Mutations in a nanobody designed against a bacterial DUF559 domain-containing protein

Target, a bacterial DUF559 domain-containing protein: MTDRIFNKNKTKEKRRSLRQKETEAEKITWNRLRGRKFMELKFRRQYSIGEYIVDFYCPELNLVVEIDGLIHFRKENREYDKVRTEFINSLGIKVVRFRNKEVLEDIDTVLAKLKDYISDKR

Starting nanobody, numbered sequentially along the chain: QVQLVESGGGSVQAGGSLRLSCVASGDTSSITAMGWFRQAPGKEREGVAALLTDSGRTYYADSVKGRFTVSLDNAKNTVYLQMNSLKPEDTALYYCAAVVSRLYNSVVQEYLPYWGQGTQVTVSA

The two are predicted to dock like this:
């Protein structure tokens, strides 16, 4: 087999691994947010705002919460996120993001810091 | 805090041109995007054009592509909207907008919109 075949499969496995880590961070976060378990606030998962789908949306706060994955370090993904954020903000919706790595390493700290943010803005 | 001040609105006949300006002041180094929105009477606010401040890449609503150009003068912290081939449908209150990105604490990155007061553009037939 040629290096192109192995490199092609290796790249496909790498993309799957990155998406699995993003999905895992989303699942970890959702398990902590759902059912009003976090600050008694209702969050919705995979919520549609215009043509965009956001990770989590809290109607009571008019707040989008998103997890930035490793794919966001690519230039075109970062530019997409800026345009998307501008659109969401134009509807009066606040946006916060935190990194995938921090969810995977220490979700309790992430939630404590998110609670601090929300409490300061109330 | 960021303050945005628009100017350059006015009345013009269809087919004419106008150039809007928006001067940003305050903590402008944290601005990640600037743009223009508009709101006609009885309609929702809609995006017109956006510019990413680090790359200079621009985005346009389909209704204005080819007629409007957004640009940035970094030295003056000023974003412009050049509006050519104006139509009566372009009549609206035009708002400058900016998005500030900042780290609120060790984990949370927040995104804050700032708006100007708006400048009226009226295009008569």
């Amino acid at each position: 087999m040629t290096d192109r075949i192995f490199n092609k499969n290796k790249t496909k496995e790498k993309r799957r691994s990155l998406r699995q880590k993003e999905t895992e961070a989303e699942k970890i976060t959702w398990n902590r947010l759902r059912g009003r378990k976090f600050m008694e606030l209702k969050f919705r998962r995979q919520y549609s705002i215009g043509e965009y789908i956001v990770d989590f949306y809290c109607p009571e706060l008019n707040l989008v919460v998103e997890i930035d994955g490793l794919i966001h370090f690519r230039k075109e993904n970062r530019e997409y996120d800026k345009v998307r954020t501008e659109f969401i903000n134009s509807l009066g919706i606040k946006v916060v993001r935190f990194r995938n790595k921090e969810v995977l390493e220490d979700i309790d700290t992430v939630l404590a810091k998110l609670k601090d943010y929300i409490s300061d803005k109330r | 805090q960021v303050q945005l001040v628009e100017s350059g609105g006015g009345s013009v006949q269809a087919g004419g041109s106008l150039r809007l300006s928006c001067v940003a002041s305050g903590d402008t180094s944290s601005i990640t995007a600037m743009g223009w929105f508009r709101q006609a009477p009885g309609k929702e606010r809609e995006g017109v054009a956006a510019l990413l401040t680090d790359s200079g890449r621009t985005y346009y609503a389909d209704s204005v592509k080819g007629r409007f150009t957004v640009s940035l003068d970094n030295a003056k912290n000023t974003v412009y909207l050049q509006m050519n081939s104006l139509k009566p449908e372009d009549t609206a209150l035009y708002y400058c907008a900016a998005v500030v990105s900042r780290l609120y604490n060790s984990v949370v990155q927040e995104y804050l919109p700032y708006w100007g007061q708006g400048t009226q553009v009226t295009v008569s037939a």

All structures and binding outcomes described here were computed, not measured.

The first design, E110→W/L112→Q in the nanobody's CDR3, ranked far worse than the starting sequence. E110 had rested against target Y117 and formed a salt bridge with target K121, whereas L112 only grazed target N89. The mutant could not be placed reliably on the target. Replacing a paired charge with a bulky ring was a plausible cause, although the two mutations were not separated.

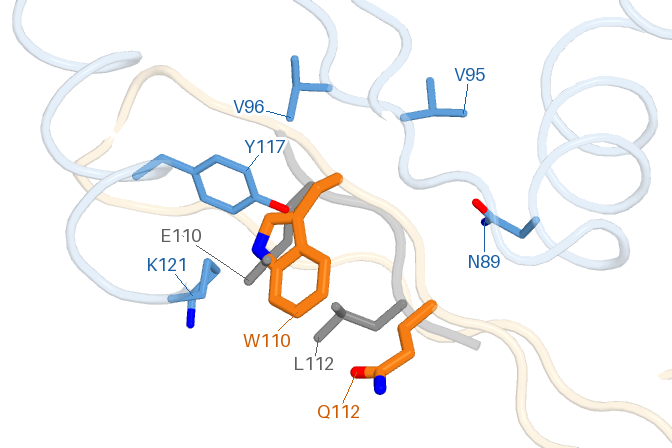
E110→W/L112→Q near target N89, Y117 and K121, with old side chains in gray, new ones in orange and target residues in blue. Dashes in these pictures mark polar contacts in a single prediction; the text follows the consensus of the predictions, so the two can differ.

With T32→S/R57→K/Y59→I, in CDR1 and CDR2, predicted affinity decreased. The smaller S32 lost most of the threonine's contact with target K82. K57 kept the salt bridge to target E79 and I59 still lay against target V83, so the contacts explained little of the decline.

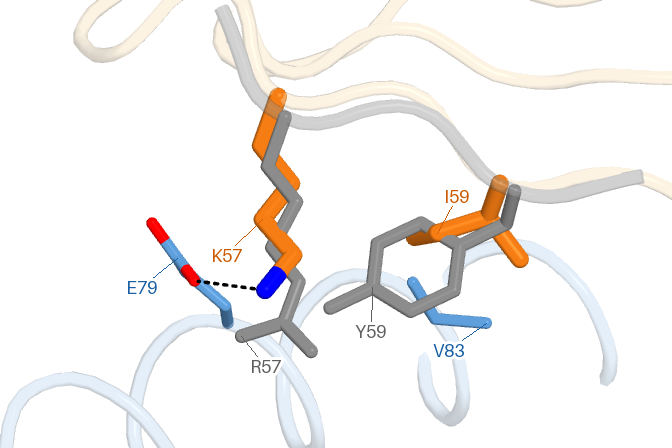
Y59→I and R57→K beside target E79 and V83.

Y59→R/R102→S/L112→N was predicted to destabilize the complex. R59 stayed against target V83 and added a hydrogen bond to target Y52. In CDR3, S102 removed a positive charge from the vicinity of target K121 but made no lasting contact, and N112 only brushed target N89 and K94. None of these changes clearly accounted for the result.

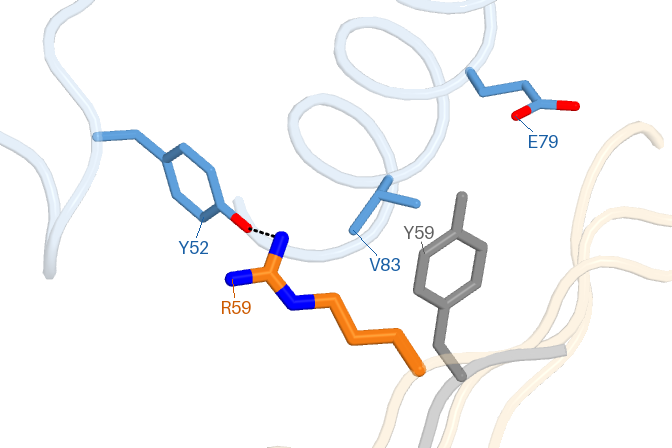
Y59→R with target Y52, E79 and V83.

Combining L52→Y/V107→T/L112→P was predicted to be very harmful. L52 in CDR2 had lain against target E79 and K82, and V107 in CDR3 against target F98, V110 and K113. No dependable bound arrangement emerged. A hydroxyl in the largely nonpolar site around position 107, extra bulk at 52 or a proline constraining the loop could each have contributed.

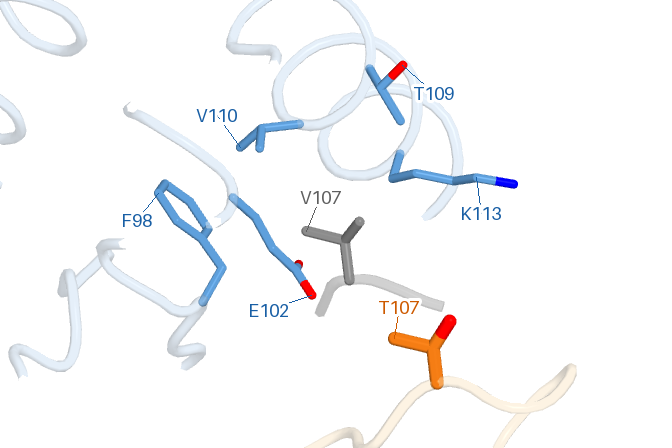
V107→T superimposed on the earlier design's pose, near target F98, V110 and K113.

The modelled interface deteriorated sharply with S55→T/N105→L/E110→Y. Originally, S55 in CDR2 hydrogen-bonded to target E79, N105 in CDR3 to the backbone of target K113, and E110 paired with target K121. The mutant's position was uncertain, but a leucine side chain cannot form hydrogen bonds and tyrosine carries no negative charge, suggesting that polar links were lost.

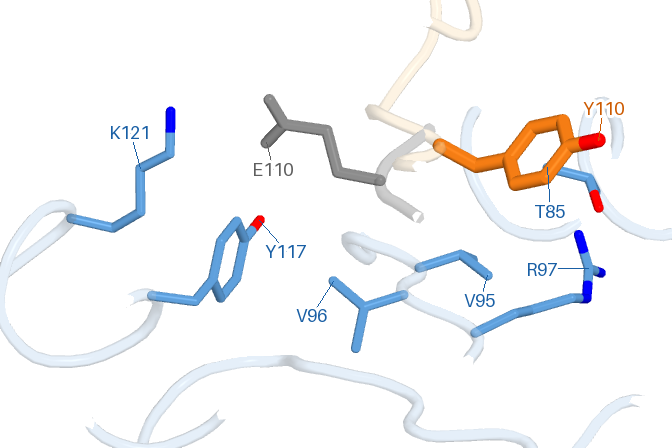
E110→Y overlaid on the earlier design's pose, with target V96, Y117 and K121.

G35→L/S55→Q/Y59→H ranked worse than the starting sequence, still the best design so far. L35 in CDR1 reached target E86, which glycine had hardly contacted. H59 lay against target E79 and V83, and binder R57 also settled against E79, but Q55 lost the serine's hydrogen bond to that residue. The added packing apparently did not offset the cost of the combination.

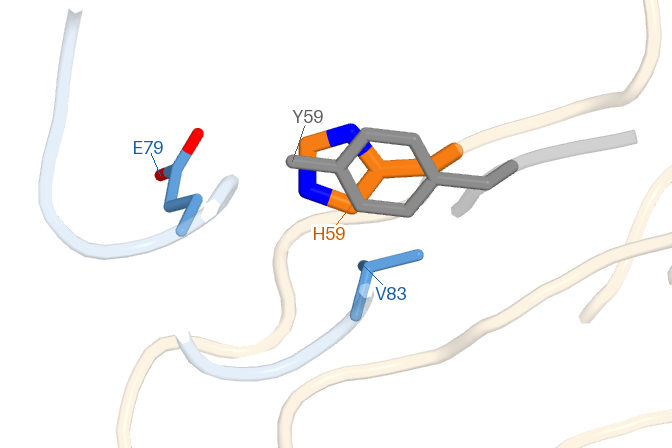
Y59→H next to target E79 and V83.

Predicted affinity increased with D54→E/Q109→Y/P113→M, and these mutations were carried forward as the best design so far. E54 in CDR2 preserved the salt bridge to target K82. In CDR3, Y109 kept the main-chain hydrogen bond with target R97, while its side chain now lay against R97 and hydrogen-bonded to target R99. M113 spread across target E86, N89 and S90, where proline had met only N89. Tyrosine's flat ring and hydroxyl suit an arginine-rich surface, and flexible methionine can follow a helix face, so either may have helped.

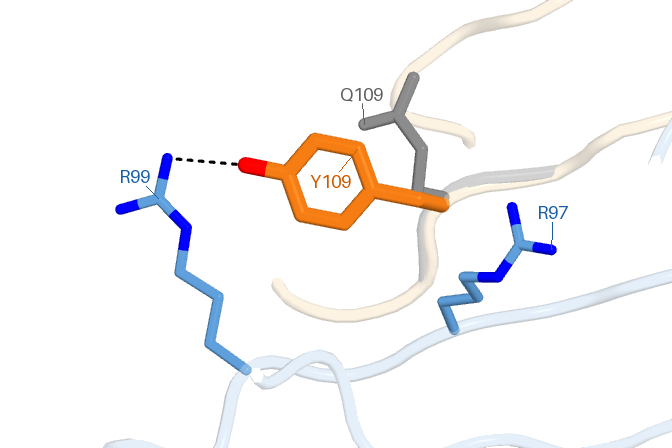
Q109→Y alongside target R97 and R99.

On this new background, Y104→I/Y109→R was predicted to destabilize the complex strongly. Y104 in CDR3 had covered target Y117, D120 and K121 and hydrogen-bonded to D120; isoleucine reached only Y117. R109 kept just the main-chain bond to target R97 and brought a positive charge toward two target arginines. These losses apparently outweighed a hydrogen bond gained between binder Y111 and target R97, and the separation of binder R102 from target K121.

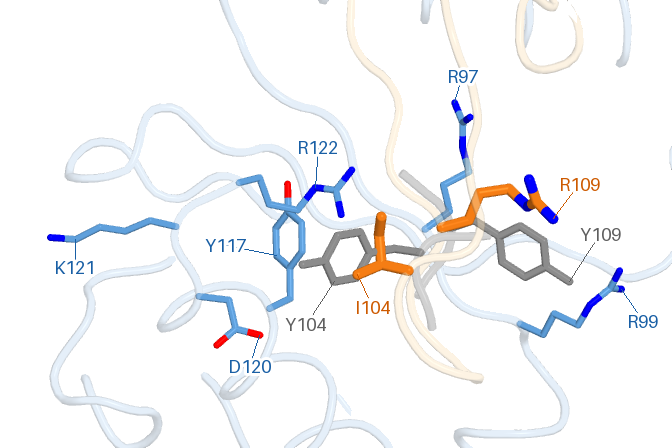
Y109→R and Y104→I with target R97, R99, Y117, D120 and K121.

The design Y104→R/L112→E/M113→P ranked far below the best design so far. Its binding mode was unresolved, leaving only the former contacts as a guide. R104 replaced the ring that had covered target Y117, D120 and K121, and the return to proline probably gave up contact with target E86 and S90. L112 had been peripheral, and the effect of a charge there was unclear.

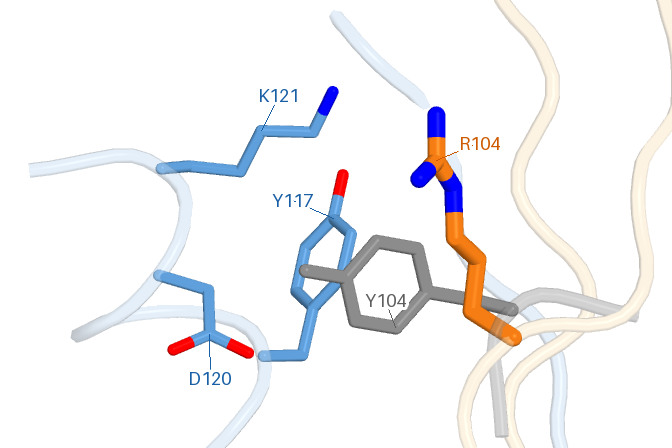
Y104→R near target Y117, D120 and K121.

For S55→D/Y59→F, predicted affinity decreased greatly. S55 had been in marginal contact with target E79, and Y59 had rested on target V83. No reliable complex was obtained for the mutant. Repulsion between D55 and target E79 was one possible explanation, though loss of the tyrosine hydroxyl could also have mattered.

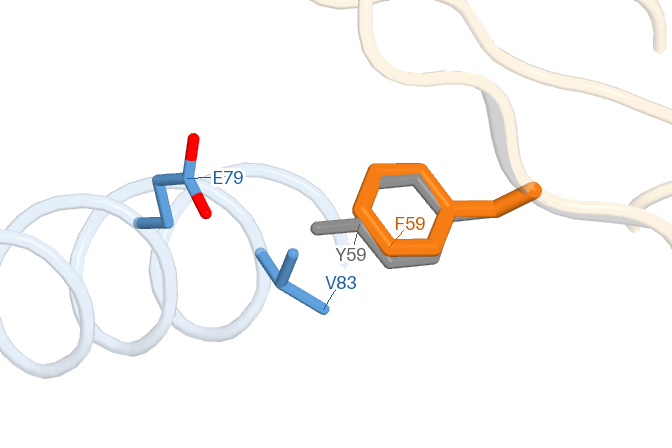
Y59→F placed on the earlier design's pose, beside target E79 and V83.

Y104→N/Y111→N was predicted to be highly harmful. Y111 in CDR3 had nestled against target T85, V95 and R97, with backbone-mediated hydrogen bonds to target N89 and V95, while Y104 had covered the target helix around Y117. The mutant found no well-defined position, perhaps because small polar side chains could not fill the space left by the two rings.

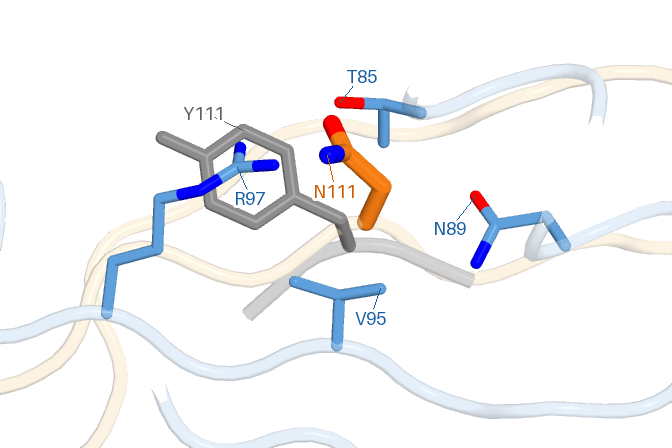
Y111→N superimposed on the earlier design's pose, among target T85, N89, V95 and R97.

With S55→T/Y109→L, the modelled interface deteriorated markedly. T55, like serine, only skimmed target E79. L109 retained both the main-chain bond and the packing with target R97 but lost the hydrogen bond to target R99. This suggested that tyrosine offered more than nonpolar bulk, although a contribution from T55 could not be excluded.

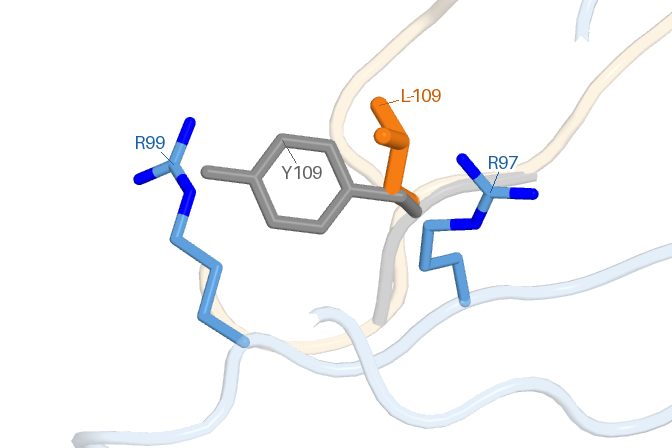
Y109→L beside target R97 and R99.

Y59→L/Y104→I/Y111→W ranked far worse. The three tyrosines had contacted separate parts of the target: V83, the helix around Y117, and the site formed by T85, V95 and R97. The new contacts could not be established. I104 had already shown reduced contact in an earlier design, and tryptophan may have been too large for position 111.

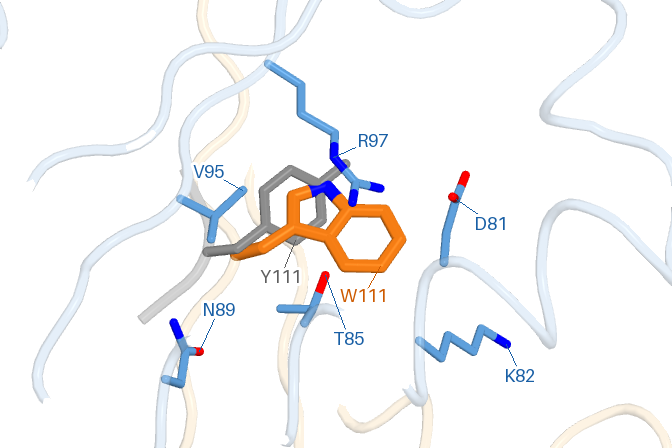
Y111→W with target K82, T85, N89, V95 and R97.

The pair Y59→F/Y111→N was predicted to be harmful. F59 remained against target V83. N111 kept the contact with target T85 and the main-chain bond to target V95, and hydrogen-bonded to target R97, but lost the packing on V95 and R97 and the bond to target N89. Binder R102 also moved away from target K121. The missing ring at 111 was a likely cost. That this complex remained defined hinted that S55→D and Y104→N had contributed to the larger declines seen earlier with F59 and N111.

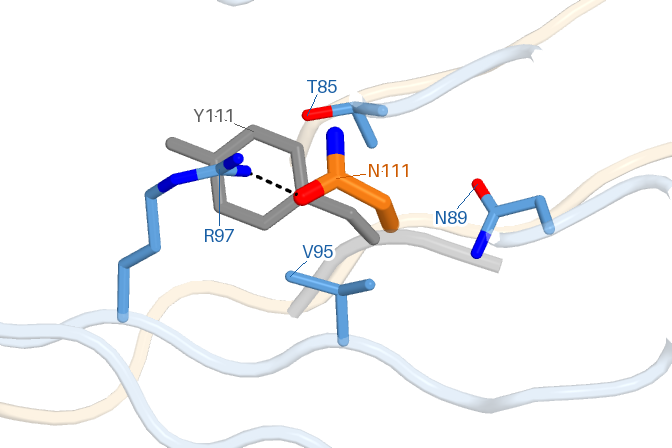
Y111→N among target T85, N89, V95 and R97.

Introducing E110→K/Y111→M decreased predicted affinity steeply. The nanobody had no trustworthy placement on the target. Reversing the charge at 110 would be expected to turn the attraction to target K121 into repulsion, and methionine may have been a poor substitute for the ring against target T85, V95 and R97.

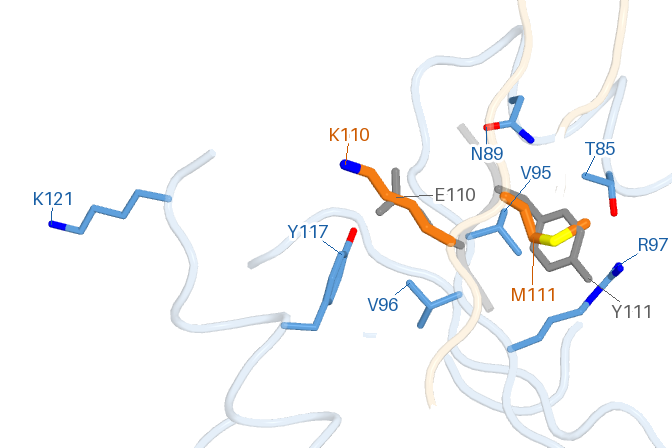
Y111→M and E110→K near target T85, V95, R97, Y117 and K121.

R57→N/Y59→R, in CDR2, was predicted to stabilize the complex greatly and was retained. N57 exchanged the salt bridge to target E79 for a hydrogen bond. R59 kept the contact with target V83 and formed a salt bridge with target E86, while binder L112 came to rest on target K94. Arginine suits such a site, with a nonpolar stem for the valine and a charged tip for the glutamate. However, Y59→R had not formed this bridge in the earlier design that kept R57 and ranked worse. Its benefit therefore seemed to depend on context, possibly on removal of the neighboring positive charge.

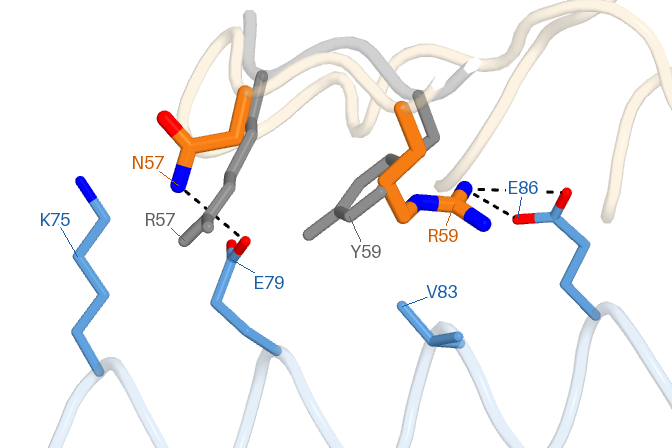
Y59→R and R57→N with target E79, V83 and E86.

The best design overall carried D54→E/R57→N/Y59→R/Q109→Y/P113→M, ranked far better than the starting nanobody and had a confidently predicted interface.

Final sequence: QVQLVESGGGSVQAGGSLRLSCVASGDTSSITAMGWFRQAPGKEREGVAALLTESGNTRYADSVKGRFTVSLDNAKNTVYLQMNSLKPEDTALYYCAAVVSRLYNSVVYEYLMYWGQGTQVTVSA

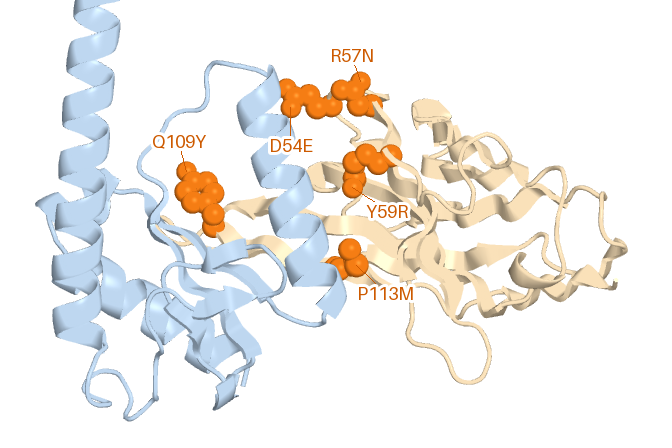
The whole final complex, with the target in pale blue, the nanobody in pale orange and side chains that differ from the start as orange spheres.

Taken together, the predictions favored a CDR3 that paired its backbone with target V95 and R97 and covered the neighboring helices. The preferred side chains were tyrosines at binder positions 104, 109 and 111, valines at 107 and 108 against the target patch of V96, F98, V110 and Y117, asparagine at 105 for the backbone of target K113, glutamate at 110 opposite target K121, and methionine at 113 along target E86, N89 and S90. In CDR2, they favored matching the charges of the facing helix, with an acid at 54 for target R78 and K82, neutral hydrogen-bond donors at 55 and 57 for target E79, and arginine at 59, alongside N57, for target V83 and E86. They disfavored designs that replaced any of those three tyrosines, removed or reversed the charge at 110, or put a larger or acidic residue at 55. Because every design changed several residues, these preferences described combinations more securely than single positions.